# Fitting a helical minibinder to a bacterial carrier domain

The site on this bacterial carrier domain-containing protein mixes exposed hydrophobic side chains with hydroxyl groups and carboxylates. Covering the nonpolar surface releases water favorably, but covering the polar groups costs them their hydration, and a binder must balance the two. Every structure and binding outcome described here is computed rather than measured.

Target sequence: MDNSLISDIKNIITDTVGRNVIPDPLPDDYQLVGNLLDSLAVTNLIIALEEYFGFIFNDDELSAEAFETVLSLAELVSGKIKS

Starting minibinder, 72 residues: NRRRRRRRRRRRIEIEEIREERAEINKREFEALAKQAKNPRKRERIKKLGPFFFKFLIVEAENLLKKLEEAQ

Modelled complex:
């Protein structure tokens, strides 16, 4: 797992929810869904990720488990980039 | 104990009303997000995310209930 990918994802999350609600540093295993991200924030994050990385998530990839932490999200994004 | 049951039921009704009001606000904000999209393809993408958005509303409601129960 590339540290620059994780850093990019954390920056995109920060831009989505605002710096004032983000732990500093944001732990890789910090719970996102149900904690940091509400339903609207997750939607904005999906769009931001798709725009930044140049892919579109499949419907079966969009799950609460995938967006649970930075690590789970990075695994999903890494798979999309490398496919 | 009827008094205790009545108080718990009333509190659950109030919590449920708050969750419903938040869900309606979030639904309207989601619809506004789609309308604000400059690109028709992006607008359609946001609409396609609707089922996923509503799945997360359930998770959000469950977490809110958990926090309120802990405050008791």
């Amino acid at each position: 797992m590339d540290n620059s990918l994780i850093s990019d994802i954390k920056n995109i999350i920060t831009d989505t929810v605002g710096r004032n609600v983000i732990p500093d540093p944001l732990p890789d295993d910090y719970q996102l869904v149900g904690n940091l991200l509400d339903s609207l924030a997750v939607t904005n994050l999906i769009i931001a990720l798709e725009e930044y990385f140049g892919f579109i998530f499949n419907d079966d990839e969009l799950s609460a488990e995938a967006f649970e932490t930075v690590l789970s999200l990075a695994e999903l994004v890494s798979g999309k980039i490398k496919s | 104990n009827r008094r205790r049951r009545r108080r718990r039921r009333r509190r659950r009704i109030e919590i449920e009303e708050i969750r419903e009001e938040r869900a309606e606000i979030n639904k309207r904000e989601f619809e506004a997000l789609a309308k604000q999209a400059k690109n028709p393809r992006k607008r359609e993408r946001i609409k396609k995310l609707g089922p996923f958005f509503f799945k997360f509303l359930i998770v959000e409601a469950e977490n809110l209930l958990k926090k309120l129960e802990e405050a008791q």

Initially, the binder's first helix lays Glu29, Phe30 and Leu33 across target Leu40 and Thr43. Its second helix presents Ile46, Leu49, Phe52, Phe53 and Phe56, flanked by Arg45, which pairs with target Glu50, and Glu60, which hydrogen-bonds to target Ser39. All mutations are in the binder, and each mutant is built from and compared with the running best.

## Arg22Tyr/Phe56Tyr

Arg22Tyr/Phe56Tyr appears to improve predicted binding. Tyr56 keeps the phenylalanine's contacts with target Val33, Ser39, Val42 and Ala64, adds Leu37 and Asp38, and hydrogen-bonds to the Leu37 backbone. On the first helix, Tyr22 grazes target Asp38, whereas arginine had no lasting partner. The new hydrogen bond may help, although neither mutation is tested alone. Both are carried forward.

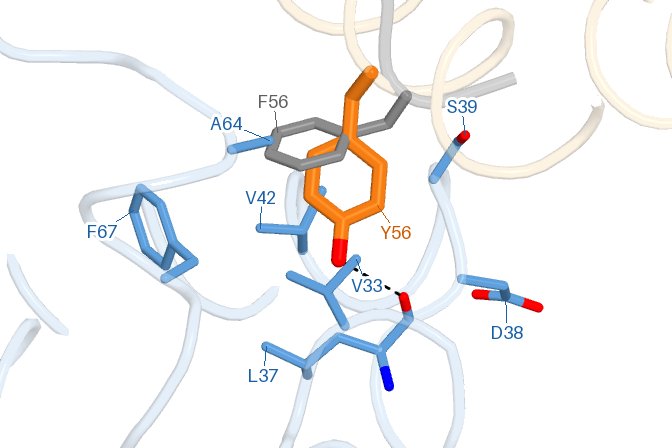
Phe56Tyr, with the old side chain gray, the new one orange, and target residues including Val33, Leu37 and Asp38 blue. The close-ups each come from a single predicted structure, whose polar contacts are dashed; only those that persist from model to model count as bonds in the text.

## Phe52Ile/Glu60Asp

For predicted binding, Phe52Ile/Glu60Asp is severely detrimental. Phe52 had rested in a hollow lined by target Val42, Ile46, Leu62, Ser63 and Phe67, while Glu60 bonded to target Ser39. The mutant cannot be placed reliably, so its contacts are unknown. Isoleucine may be too small to replace the ring, though the shortened acid could contribute. The running best stands.

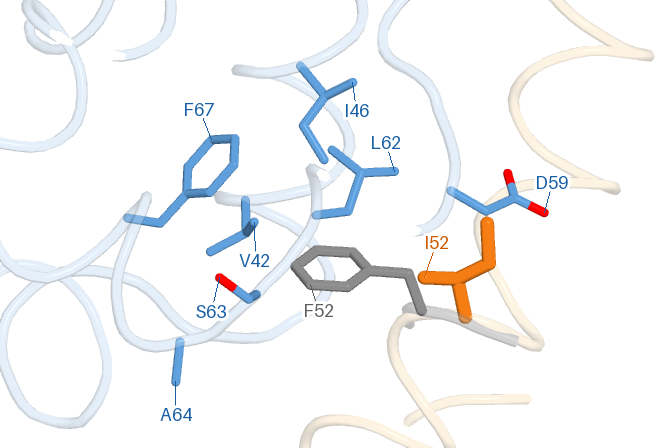
Phe52Ile beside target Val42, Ile46, Leu62 and Phe67.

## Leu33Phe/Glu60Phe/Lys67Arg

If Leu33Phe/Glu60Phe/Lys67Arg is introduced, the computed verdict is impaired binding. Phe33 extends from target Leu40 to Thr43 and Asn44, and Arg67 bonds to the backbone of target Gly34. However, Phe60 trades the hydrogen bonds to target Ser39 for packing against Gly34, and binder Glu29 leaves target Leu40. The lost polar bonds plausibly outweigh the gains. The mutant is dropped.

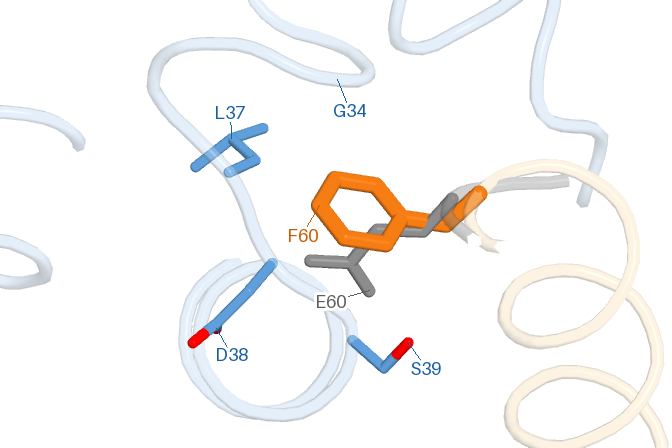
Glu60Phe near target Gly34, Asp38 and Ser39.

## Tyr22Asp/Leu33Ala

When Tyr22Asp/Leu33Ala is applied, binding is expected to weaken. Ala33 scarcely reaches target Leu40, which leucine had covered, and Asp22 loses the light contact with target Asp38. Less hydrophobic burial, or repulsion between the acids, may be responsible. Binder Leu49 gains contact with target Thr43, but neither mutation is kept.

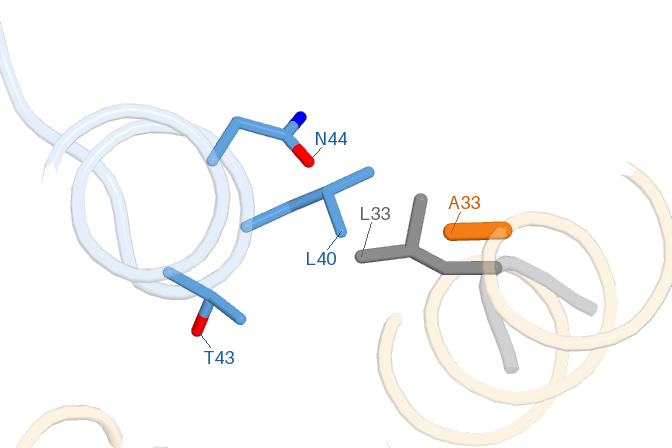
Leu33Ala opposite target Leu40, Thr43 and Asn44.

## Leu33Ala/Phe52Tyr

The sequence containing Leu33Ala/Phe52Tyr is predicted to bind far more loosely. No dependable complex emerges. Because the previous mutant still docked with Ala33, suspicion falls on Tyr52, whose hydroxyl may be costly to bury among the target's mostly nonpolar side chains. The pair is discarded.

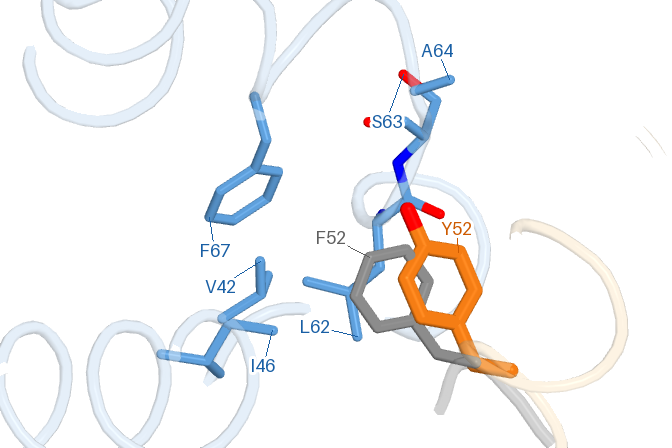
Phe52Tyr among target Val42, Ile46, Leu62 and Phe67.

## Glu29Asp/Phe52Val

Glu29Asp/Phe52Val seems to hurt modelled binding badly, again leaving the binder's placement uncertain. Aspartate has less reach than the glutamate that lay against target Leu40, and valine probably leaves much of the ring's hollow empty. The running best is unchanged.

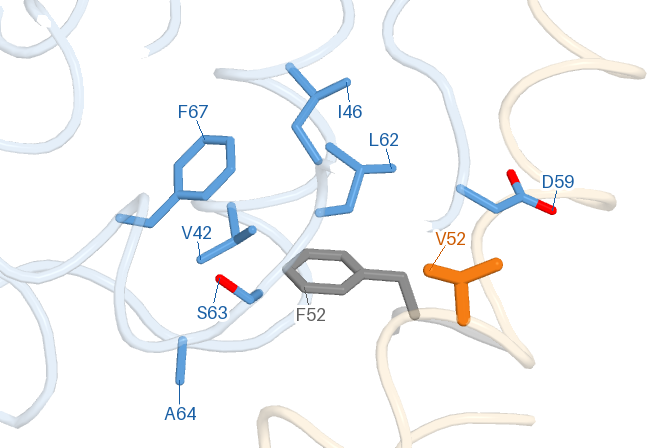
Phe52Val facing target Val42, Ile46, Leu62 and Phe67.

## Tyr56Ile/Ala61Met

Tyr56Ile/Ala61Met appears to improve predicted binding greatly. Ile56 retains target Val33, Ser39 and Ala64 but gives up Leu37, Asp38, Val42 and the backbone hydrogen bond. Met61, like alanine, has no steady target partner. Binder Leu49 gains target Thr43, while binder Glu29 and Leu57 lose target Leu40 and Ser39, respectively.

These contacts do not explain the gain. A compact isoleucine might seat the helix better, or methionine might improve the binder's internal packing. Both join the running best.

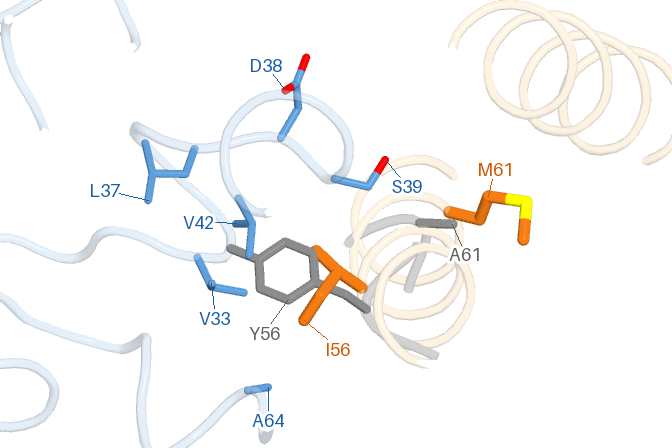
Tyr56Ile/Ala61Met with target Val33, Ser39, Val42 and Ala64.

## Lys42Thr/Val59Ile/Glu60Asp

For computed binding, Lys42Thr/Val59Ile/Glu60Asp is beneficial. Asp60 loses the hydrogen bond to the side chain of target Ser39 but keeps the one to its backbone. It still touches target Asp38, now without a close approach of like charges, which may relieve repulsion. Ile59 newly brushes target Val33 and Ala64, Thr42 largely withdraws from target Ile47, and binder Lys38 gains a salt bridge to target Glu51.

All three mutations are kept. Since Asp60 is acceptable here, Phe52Ile becomes the likelier cause of the earlier Phe52Ile/Glu60Asp result.

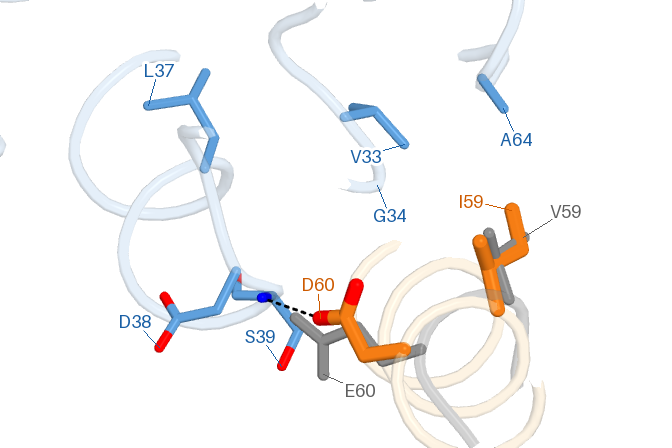
Val59Ile/Glu60Asp near target Val33, Asp38, Ser39 and Ala64.

## Leu65Val

If Leu65Val is introduced, the prediction is improved binding. Neither side chain at this late second-helix position holds a target contact, so the effect is presumably indirect, perhaps through helix packing. Val65 is carried forward.

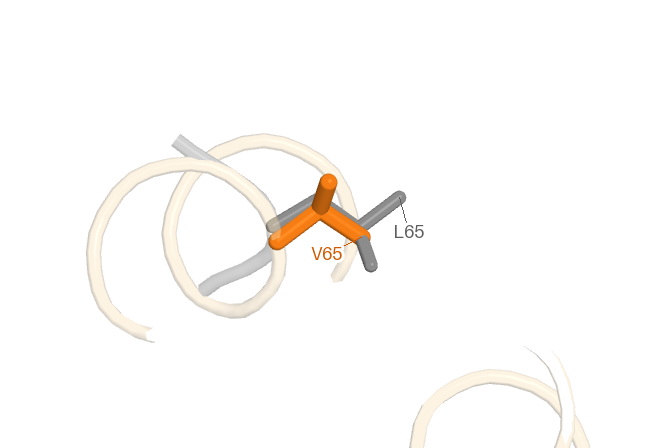
Leu65Val, with no target residue close enough to draw.

## Asn26Leu/Glu29Met

When Asn26Leu/Glu29Met is applied, modelled binding weakens sharply. Asn26 had skimmed target Ser39 and Leu40, and Glu29 had regained its place against Leu40. Neither replacement engages the target. Binder Leu33 also loses target Thr43 and Asn44, and binder Arg45 loses target Ile47, suggesting a wider shift. The mutant is set aside.

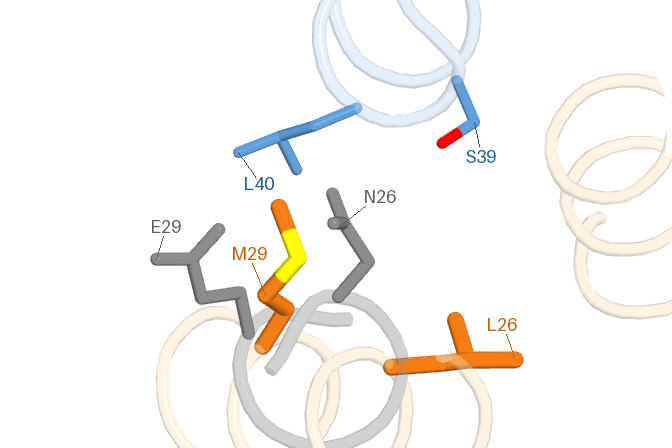
Asn26Leu/Glu29Met beside target Ser39 and Leu40.

## Arg3Leu/Lys47Glu

The sequence containing Arg3Leu/Lys47Glu is predicted to bind about as tightly as the running best. Neither position engages the target before or after, so these positive charges seem dispensable. The mutations are not adopted.

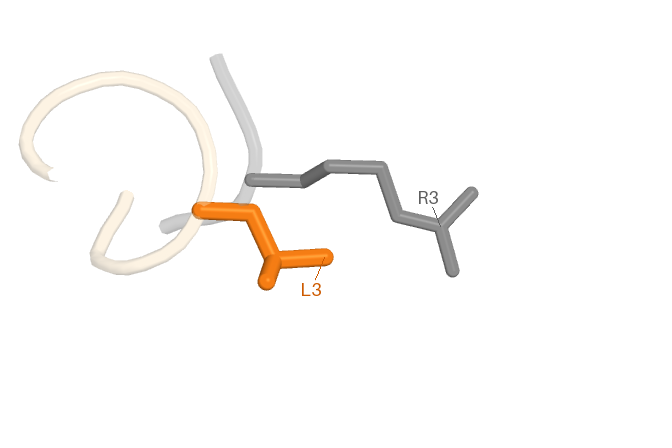
Arg3Leu, with no target residue within drawing range.

## Arg3Leu/Arg4Pro/Lys48Ser

Arg3Leu/Arg4Pro/Lys48Ser seems neutral for computed binding. All three positions remain off the interface. Proline usually disrupts helices but is probably tolerated this near the amino terminus. The running best stays.

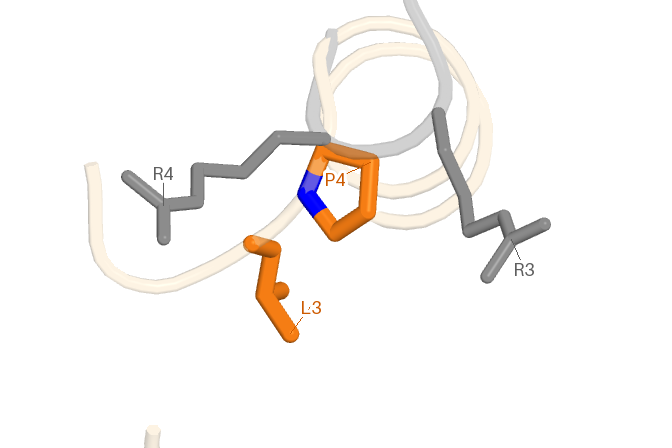
Arg3Leu/Arg4Pro, with the old binder overlaid on the new pose and no target residue near enough to show.

## Glu29Trp

Glu29Trp appears to impair predicted binding severely. The indole lies against target Thr43 instead of Leu40. Binder Leu33 again loses target Thr43 and Asn44, and binder Arg45 loses target Ile47. A new salt bridge from binder Arg28 to target Asp38 and a hydrogen bond from binder Asp60 to target Ser39 do not compensate. This single mutation suggests that glutamate helps seat the first helix in a way tryptophan cannot. Glu29 is retained.

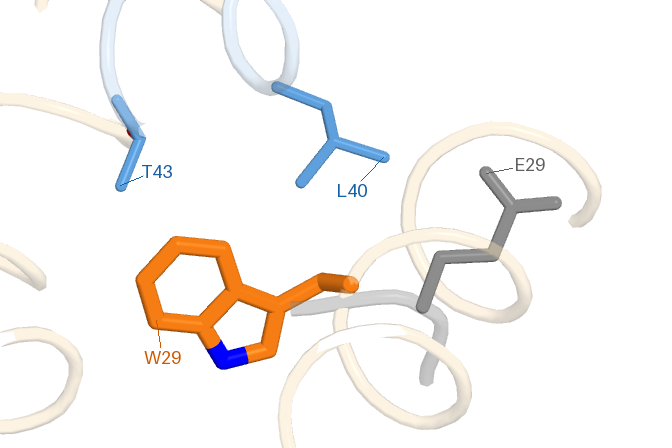
Glu29Trp beside target Leu40 and Thr43.

## Thr42Leu/Ile56Leu

For modelled binding, Thr42Leu/Ile56Leu is roughly neutral. Leu42 settles against target Ile47, Leu56 exchanges target Val33 for Val42, and binder Asp60 adds a hydrogen bond to target Ser39. Meanwhile, binder Arg45 and Leu49 release target Ile47, and binder Leu33 releases target Thr43. Gains and losses may cancel, and the pair is not kept.

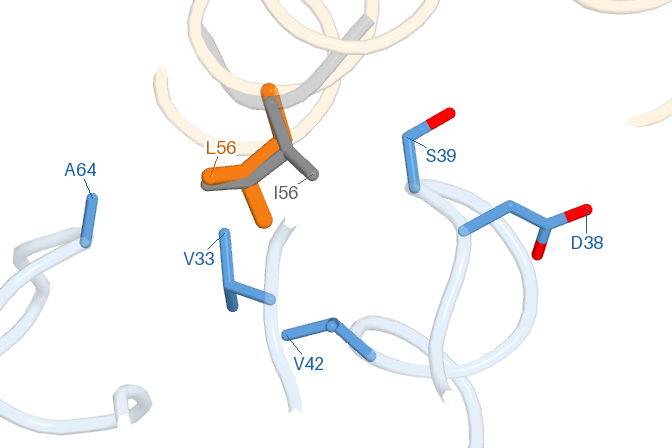
Ile56Leu among target Val33, Ser39, Val42 and Ala64.

## Asn39Ser/Lys55Ile/Leu64Ala

If Asn39Ser/Lys55Ile/Leu64Ala is introduced, the computed verdict is much poorer binding. None of these positions contacts the target steadily in either design, and the lost packing of binder Asp60 against target Asp38 hardly explains so large a drop. Ser39 in the binder's loop, or the two second-helix changes, may disturb its fold. The mutant is rejected.

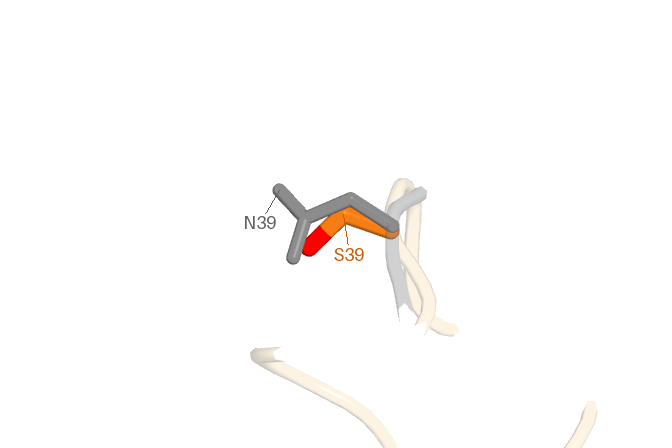
Asn39Ser, with no target residue close enough to appear.

## Asn26Ile/Phe52Thr

When Asn26Ile/Phe52Thr is applied, binding is expected to weaken drastically. The complex is too uncertain to assign contacts. Small, polar threonine is probably a poor substitute for a buried ring, although replacing Asn26 near target Ser39 and Leu40 may also matter. Neither mutation is kept.

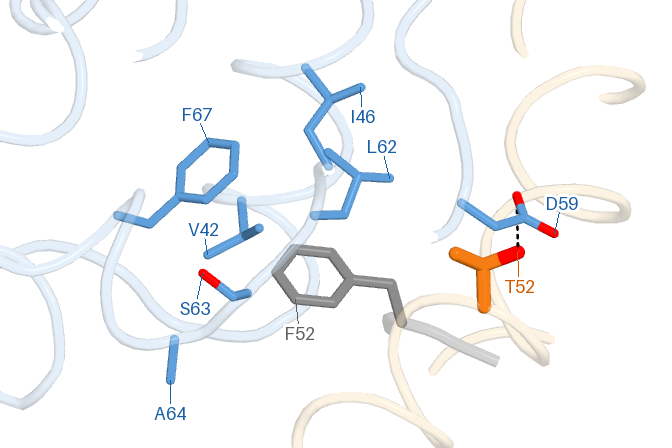
Phe52Thr opposite target Val42, Ile46, Leu62 and Phe67.

## What the target wants from a binder

The overall best carries Arg22Tyr/Lys42Thr/Phe56Ile/Val59Ile/Glu60Asp/Ala61Met/Leu65Val. Its interface is confidently modelled, and its predicted binding is far better than that of the starting design.

Final sequence: NRRRRRRRRRRRIEIEEIREEYAEINKREFEALAKQAKNPRTRERIKKLGPFFFKILIIDMENLVKKLEEAQ

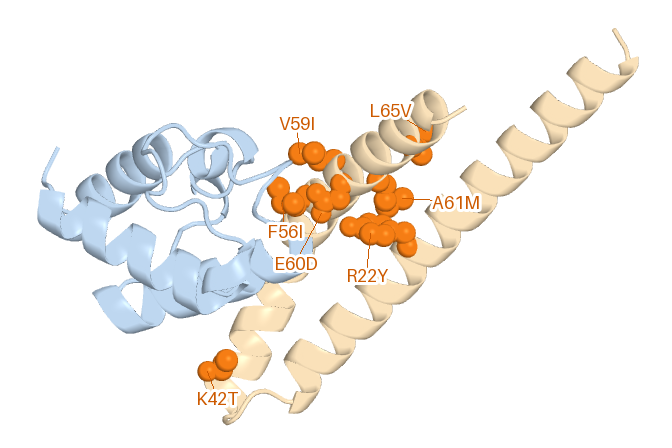
The final complex, with the target pale blue, the binder pale orange, and side chains that differ from the start as orange spheres.

The predictions favor a hydrophobic center built on binder Phe52, set against target Val42, Ile46, Leu62, Ser63 and Phe67. Every mutant with isoleucine, valine, threonine or tyrosine there fares far worse, although each carries a second mutation. Binder Ile46, Leu49 and Phe53 extend the nonpolar face, and position 56 suits an aliphatic residue, isoleucine or apparently leucine. On the binder's first helix, the favored arrangement keeps Glu29 against target Leu40, with Phe30 and Leu33 covering target Thr43 and Asn44.

At the rim, the predictions favor polar partners. Binder Arg45 pairs with target Glu50 and the Phe57 backbone, binder Asn63 bonds to the backbone of target Gly34, and a short acid at binder position 60 reaches the backbone of target Ser39 without crowding the charge of Asp38.

The models argue against tryptophan at binder position 29 and, less directly, phenylalanine at 60 or alanine at 33. They also favor care away from the interface, where the binder does well to keep Met61 and Val65 and to avoid changing Asn39, Lys55 and Leu64 together.